# A helical minibinder against a Cytophagales nucleotidyl transferase domain protein

The target was a polymerase nucleotidyl transferase domain-containing protein from Cytophagales, and the sequence used may cover just one domain. Its binding site combined a helix bearing aromatic and acidic side chains, a neighbouring strand with exposed hydrophobic residues, and nearby loops carrying more negative charge.

Target sequence: MKKISKRLFLKQVKESILAIDPEAEVYLFGSRARGDYRRNSDWDFLVLTDKTLDQKLEYAIWDTFTELELASEQIINPIVHEKREWVKRPASPLYGNISLDGRPI

The binder was a 69-residue miniprotein that met this site with two helices.

Starting binder sequence: PAKRPKGEPPSPATQRLIARLKKEYFKLRMTYLDVKLEAAAAPTPEVRQLKDDLRADLVALLKTLEDLQ

Folding the sequences together gives this model.
């Protein structure tokens, strides 16, 4: 998909991740979620899985995002975590903005 | 490369190269994300320059991957 709307791009991202993990939660964050992005700004996503995030699953998710980058010509930055570990994480300056900016897709 | 018909798989040697380059791309992206987050949290000219250099490297490696497929 070459020139697509934000809505269709986000739908494709979600569908691609749910094909790996149907229970995954996916959030858009950063400038694209806030609306203060530039034309070539990155796309920042948080992926939360209920599965154990071993190296095999992590690579599968990252490979999916690489394929999405190739198809869209966009730079995509996924942060991938187990949901049970994410909810234990205290707010930190590094990840606090994800909690404020994040929008489920 | 761009001359290969769409849908035809690359040769086994090219497939192995693609797999290796995807692993390198994954590692580079992790580094880029760390530096991008550092640049946002505690910006210096040096961290911003490193972020920009790493992003250029990501784009170049992504382009290489695109050309192989």
């Amino acid at each position: 998909m070459k020139k697509i709307s934000k809505r269709l791009f986000l739908k494709q991202v979600k569908e691609s991740i749910l094909a790996i993990d149907p229970e995954a939660e996916v959030y858009l964050f950063g400038s694209r979620a806030r609306g203060d992005y530039r034309r070539n700004s990155d796309w920042d996503f948080l992926v939360l899985t209920d599965k154990t995030l071993d190296q095999k699953l992590e690579y599968a998710i990252w490979d999916t995002f690489t394929e999405l980058e190739l198809a869209s010509e966009q730079i995509i930055n996924p942060i991938v975590h187990e949901k049970r570990e994410w909810v234990k994480r205290p707010a930190s300056p590094l990840y606090g903005n994800i909690s404020l900016d994040g929008r489920p897709i | 490369p761009a001359k290969r018909p769409k849908g035809e798989p690359p040769s086994p040697a090219t497939q192995r190269l693609i797999a290796r380059l995807k692993k390198e791309y994954f590692k580079l992206r992790m580094t880029y994300l760390d530096v991008k987050l550092e640049a946002a949290a505690a910006p210096t000219p040096e961290v911003r320059q490193l972020k920009d250099d790493l992003r250029a490297d990501l784009v170049a490696l992504l382009k290489t991957l695109e050309d192989l497929q």

Every structure and outcome here came from computational prediction, and none was measured in the lab. Each variant was built on, and compared with, the best design up to that point, which I call the reference. Replacements always refer to the binder.

## The acidic patches and the centre of the site

R55->N, in binder helix 2, had a strongly negative predicted effect. The arginine had formed a salt bridge with target D42, donated a hydrogen bond to the backbone of target N40 and rested against target I75. With asparagine, the binder could not be placed reliably, so there were no new contacts to read. A reasonable inference is that this short amide was a poor substitute as a partner for the D42 loop.

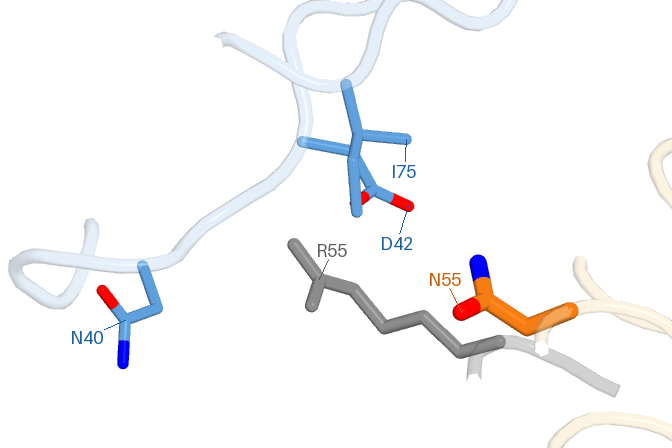
R55->N beside target N40, D42 and I75, with the old side chain in gray, the new one in orange and target residues in blue. These views use one predicted model apiece and draw its polar contacts as dashes; some don't hold up in repeat predictions, and the text doesn't count them.

With R29->P, in helix 1, the modelled interface deteriorated sharply. Binder R29 had lain against target W62 and P78, hydrogen-bonded to T66 and paired with E69, linking the target's helix to its strand. The variant gave no trustworthy binding geometry. Proline cannot make those polar contacts and lacks the backbone NH that a helix needs, so it probably disturbed the binder's own structure too.

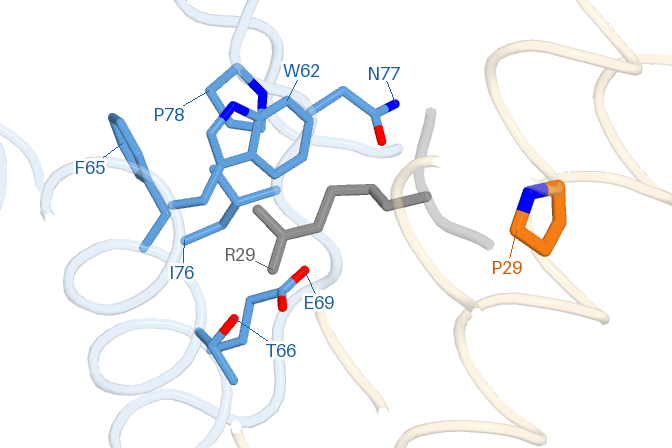
R29->P, with the variant overlaid on the earlier design's pose, among target W62, T66, E69 and P78.

E66->D, in helix 2, made no appreciable difference to the prediction. The glutamate had sat near target E73, an acid facing an acid. The shorter aspartate touched target L70 instead, but it was still negative and offered E73 no attraction. The starting design remained the reference.

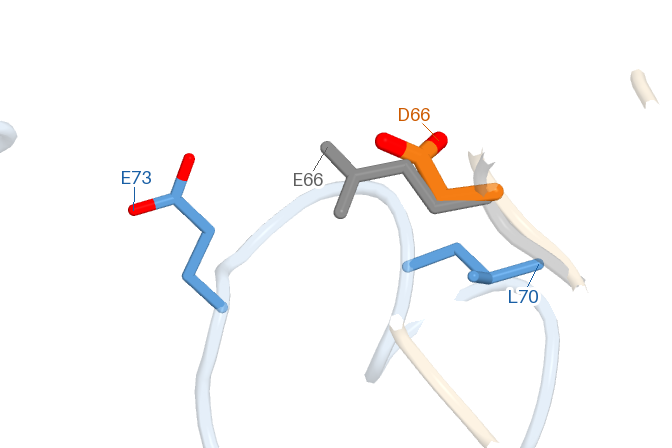
E66->D next to target L70 and E73.

## The target's strand and helix face

The predicted effect of L33->V, in helix 1, was positive, and this variant became the reference. Leucine and valine both contacted N77 and I79 on the target strand. The gains appeared elsewhere, as binder F26 reached target D63 and binder L37 reached target I79. The smaller side chain may have let helix 1 settle more snugly while keeping its hydrophobic contact.

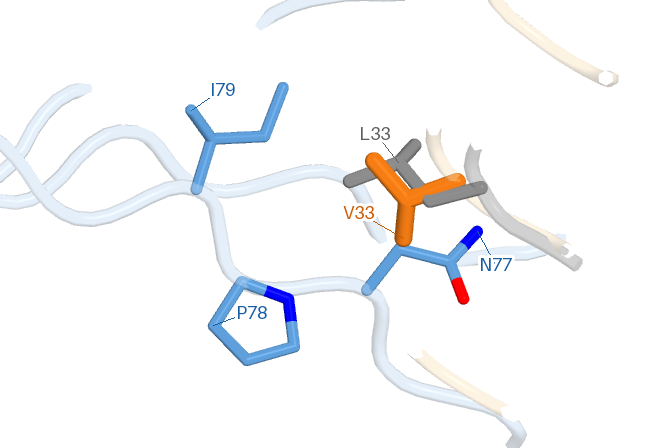
L33->V against target N77, P78 and I79.

Combining P1->N with F26->I left the modelled interface about as good as before, and neither was kept. Binder position 1, in the terminal loop, had no lasting contact with the target in either form. In helix 1, isoleucine covered the same target residues as phenylalanine: Y59, W62 and D63. Binder V33 also met target W62, and binder E66 met target E73, without any net benefit.

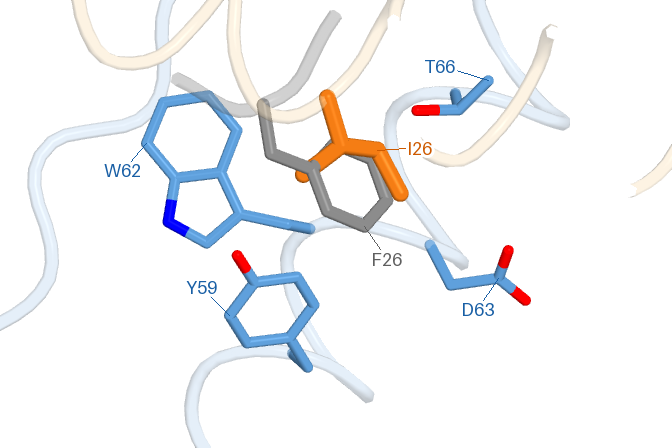
F26->I facing target Y59, W62, D63 and T66.

With E66->K, the modelled interface improved, and the lysine joined V33 in the reference. Where glutamate had faced the like charge of target E73, lysine formed a salt bridge with it and also leaned on target L70. Aspartate had reached L70 without helping, which points to the charge reversal as the likely source of the gain.

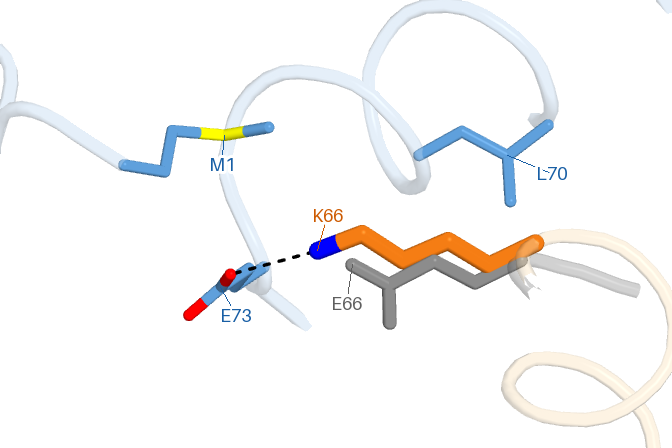
E66->K with target M1, L70 and E73.

## The aromatic patch around target W62

F26->L had a negative predicted effect. The phenylalanine ring had spanned target Y59, W62 and D63, whereas leucine held on to W62 alone. The salt bridge from binder K22 to target D63 disappeared as well. Since leucine is also hydrophobic, shape and coverage of the patch seem to have mattered.

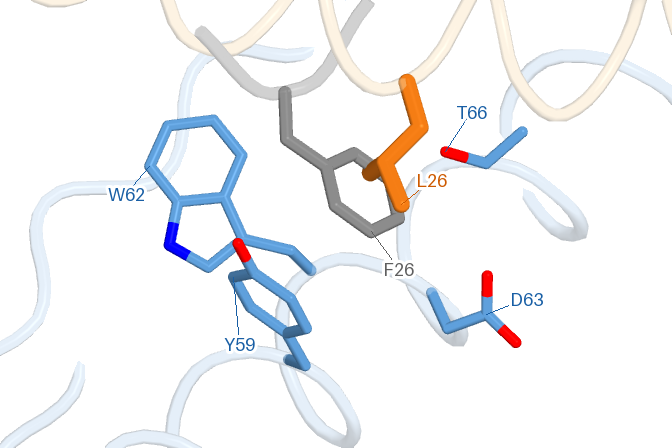
F26->L beside target Y59, W62, D63 and T66.

F26->I, this time on its own, was neutral in the prediction, so the reference kept phenylalanine. Isoleucine preserved the contacts with target Y59, W62 and D63. Binder K66 moved its packing from target L70 to E73, binder R29 left target P78, and binder K22 lost its bridge to target D63. That bridge had also gone with leucine, so the gap between the two isomers more plausibly reflects how well each covered the patch.

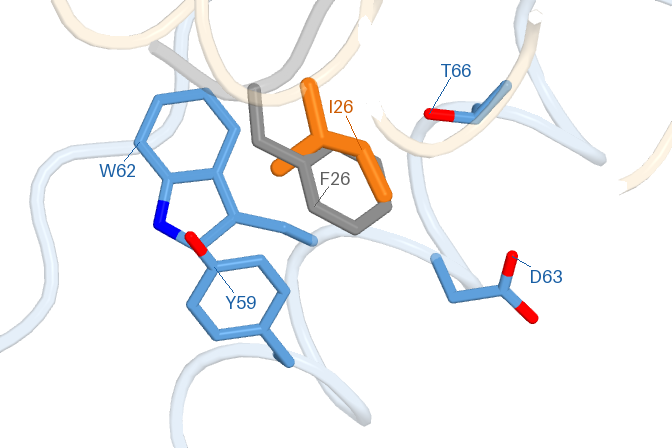
F26->I with target Y59, W62, D63 and T66 around it.

The modelled interface deteriorated severely with F26->N. Asparagine gave up target Y59, W62 and D63 and only grazed T66. Binder K22 lost its bridge to target D63, while binder R29 lost both its contact with target P78 and a hydrogen bond to the target I76 backbone. New contacts from binder V33 to target W62 and binder K66 to target E73 did not compensate. A small polar amide was probably ill suited to covering aromatic rings.

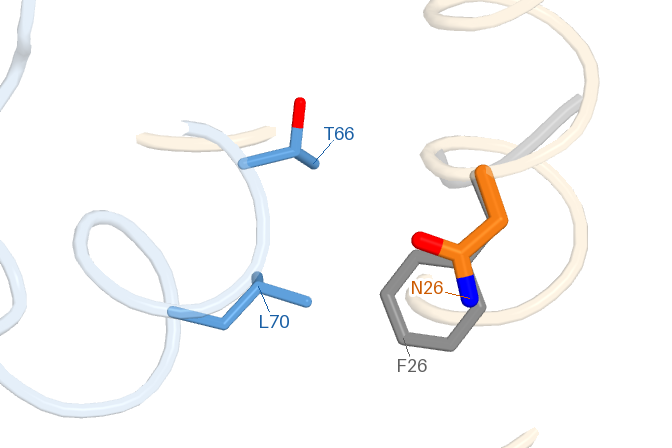
F26->N, with the old binder overlaid on the new pose, near target T66 and L70.

R29->K gave a positive predicted effect and was carried forward. Like the arginine in the reference, lysine lay against target W62, paired with E69 and hydrogen-bonded to the I76 backbone. It traded contact with target P78 for a hydrogen bond to N77, while binder K66 slipped off target L70. Its compact charged tip may have fitted between the target's helix and strand more easily than the broad guanidinium group.

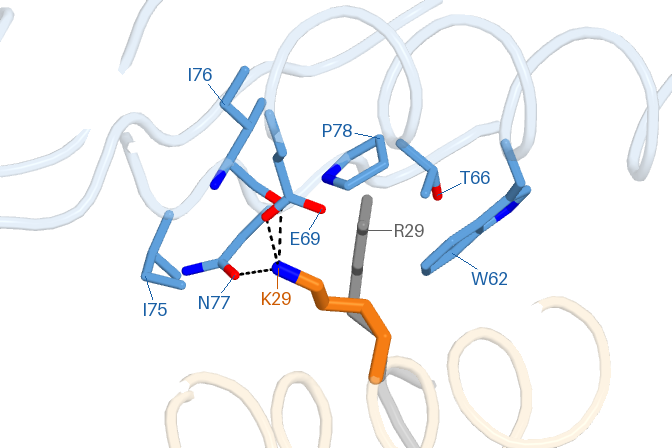
R29->K among target W62, E69, I76, N77 and P78.

When F26->W and L58->V were made together, the modelled interface improved, and both entered the reference. Binder F26 had by then been touching only target W62. Tryptophan spread over Y59, W62 and D63 and hydrogen-bonded to T66. In helix 2, V58 met target I75, where leucine had made no consistent contact. Binder Q69 also gained target L70, although binder K29 lost its bond to target N77 and binder R55 left I75. Both replacements added contacts, so neither can be given the credit alone.

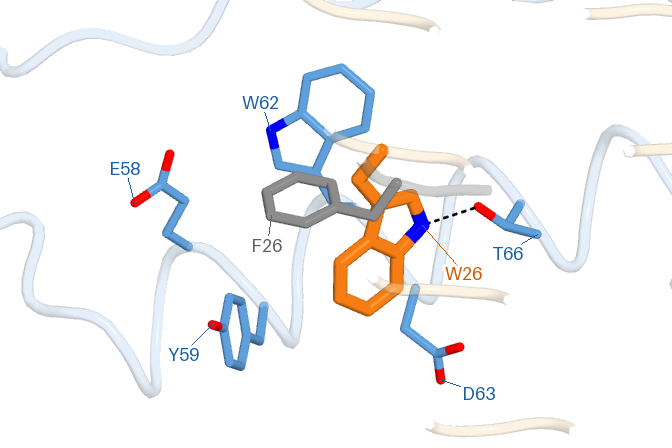
F26->W against target E58, Y59, W62, D63 and T66.

## Along binder helix 1

For K29->V with L37->V, the predicted effect was negative. Valine at position 29 still touched target W62 but could supply neither the salt bridge to E69 nor the hydrogen bond to the I76 backbone. Farther along the helix, binder position 37 exchanged target I79 and Y95 for L94, and binder K36 gained a hydrogen bond to target N77. Losing the central polar contacts is a plausible cause, though the two replacements were not separated.

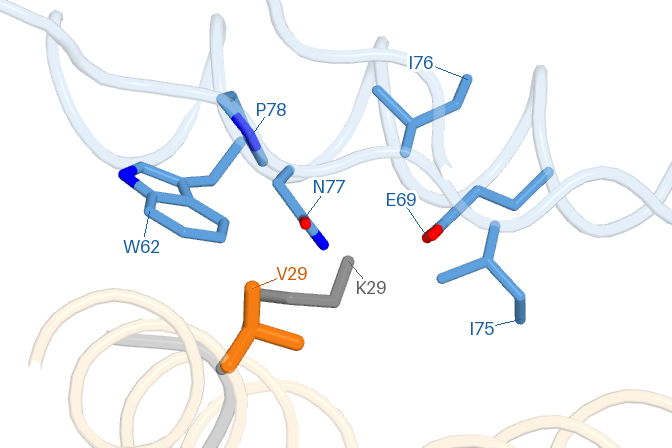
K29->V near target W62, E69, I76 and N77.

The pair K36->Y and A40->T left the prediction essentially unchanged and was not adopted. Binder K36 had formed salt bridges with target D42 and D44. Tyrosine instead lay across D42, D44 and N77 and hydrogen-bonded to D44. Binder A40 had just brushed target N97, and threonine found no regular partner. Binder Y32 lost its packing against target D42 and N77, and binder V58 left target I75, so gains and losses may have cancelled.

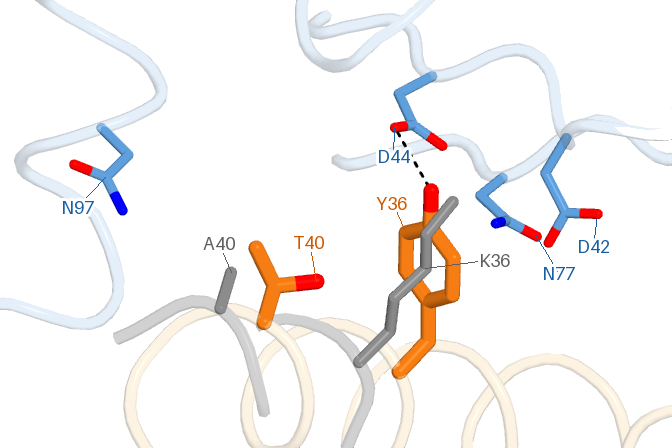
K36->Y and A40->T with target D42, D44, N77 and N97.

K22->R together with L37->F had a large negative predicted effect. Binder K22 had bridged to target D63 and E67, but arginine kept no stable contact. Binder L37 had nestled against target I79 and Y95, whereas phenylalanine merely skimmed Y59. The whole binder shifted, with its Y32 no longer packed against target D42 and N77 and its V33 parted from target I79. Each replacement kept its chemical class but added bulk, and either could have prompted the move.

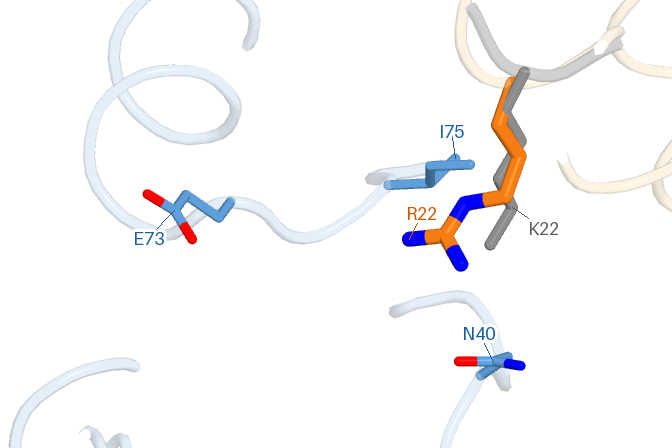
K22->R, with the old binder overlaid on the new pose, alongside target N40, E73 and I75.

## The rim, the D42 loop and the aromatic patch

With A41->Y, in helix 1, the modelled interface held level, and alanine stayed in the reference. Alanine had made glancing contact with target P93 and L94, and tyrosine sat more fully against P93. This edge of the site apparently had room for a large ring but offered little in return.

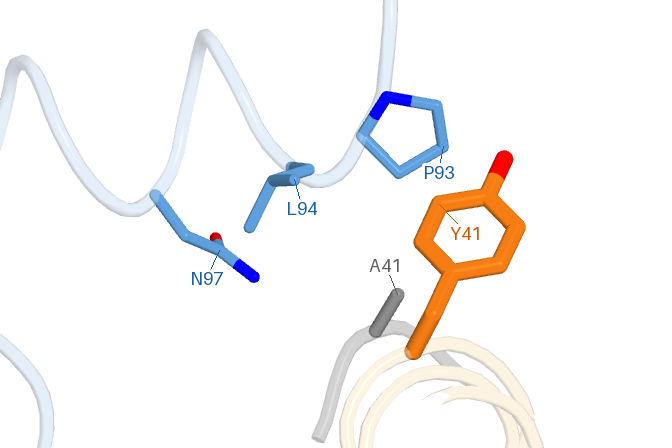
A41->Y beside target P93, L94 and N97.

A40->K combined with R55->H had a roughly neutral predicted effect, leaving the reference as it was. Binder position 40 went from a faint contact with target N97 to placing a positive charge near target R34. Histidine at position 55 gave up the salt bridge to target D42 and the bond to the N40 backbone, but it hydrogen-bonded to D42. Set beside the asparagine result, this suggests that reaching D42 mattered more than arginine itself, although the background had changed and a second replacement was present.

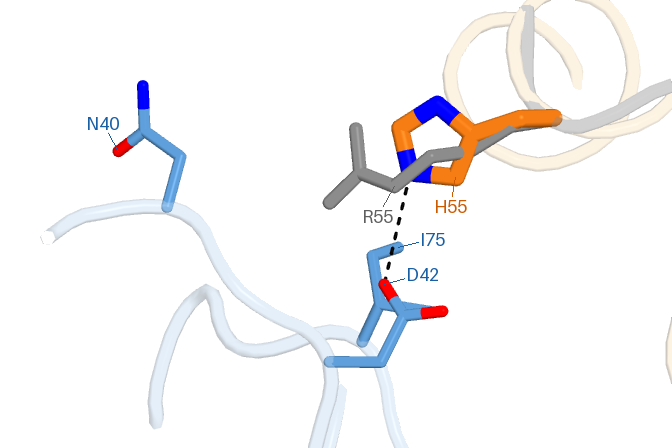
R55->H next to target N40, D42 and I75.

W26->I neither improved nor worsened the modelled interface to any clear degree, so tryptophan was retained. Isoleucine still covered target Y59, W62 and D63, without the hydrogen bond to T66. Binder K22, M30 and V33 gained contacts with target T66, E58 and W62 respectively, while binder Y32, V58 and Q69 lost theirs with target N77, I75 and L70. Tryptophan's hydrogen bond therefore looked dispensable, another reason not to credit it alone for the earlier paired gain.

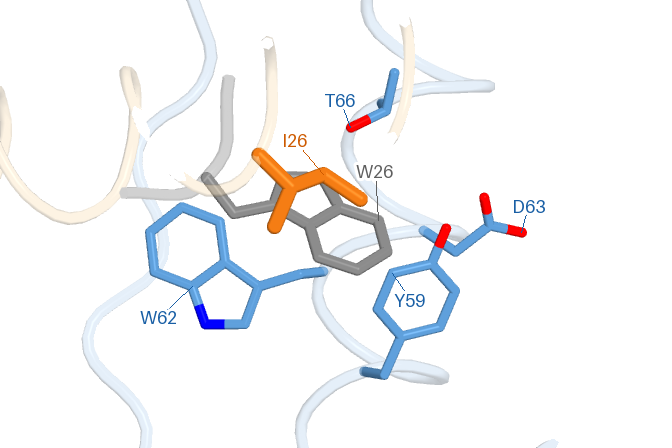
W26->I facing target Y59, W62, D63 and T66.

## The interface as a whole

The best design carried F26->W, R29->K, L33->V, L58->V and E66->K. It ranked far above the starting design, and its interface was predicted with confidence.

Final binder sequence: PAKRPKGEPPSPATQRLIARLKKEYWKLKMTYVDVKLEAAAAPTPEVRQLKDDLRADVVALLKTLKDLQ

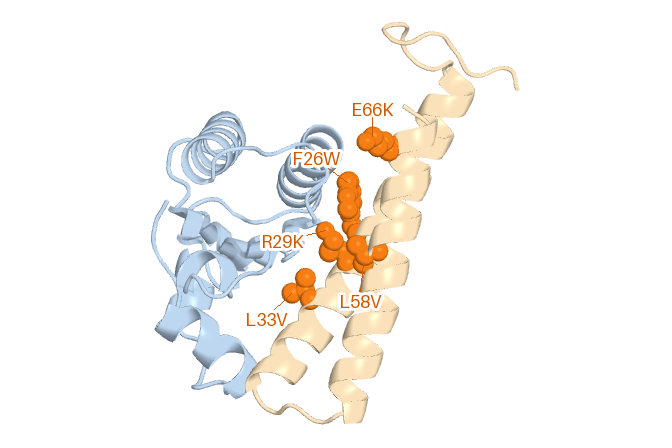
The final complex, with the target in pale blue, the binder in pale orange and side chains that differ from the start as orange spheres.

The predictions favored a well-fitted hydrophobic strip along binder helix 1. Position 26 needed to cover the patch around target Y59, W62 and D63, which tryptophan, phenylalanine and isoleucine could all do. Valine was preferred to leucine at position 33, against the target strand. In the best design, binder L37 extended this strip to target I79 and Y95, while binder V58 and V59 covered target I75.

Around that strip, the predictions favored positive charges and hydrogen-bond donors facing the target's acids. Lysine did best at binder position 29, reaching target E69 and the I76 backbone, and at position 66, opposite target E73. Binder K22 paired with target D63 and E67. At the target's D42 and D44 patch, binder K36 and R55 served, with tyrosine and histidine respectively tolerated in paired variants.

The choices to avoid, by these predictions, were leucine or asparagine at binder position 26, proline at 29, asparagine at 55 and an acid at 66, along with the combinations of V29 with V37 and R22 with F37. Larger side chains at rim positions 40 and 41 brought no predicted benefit in the variants tried.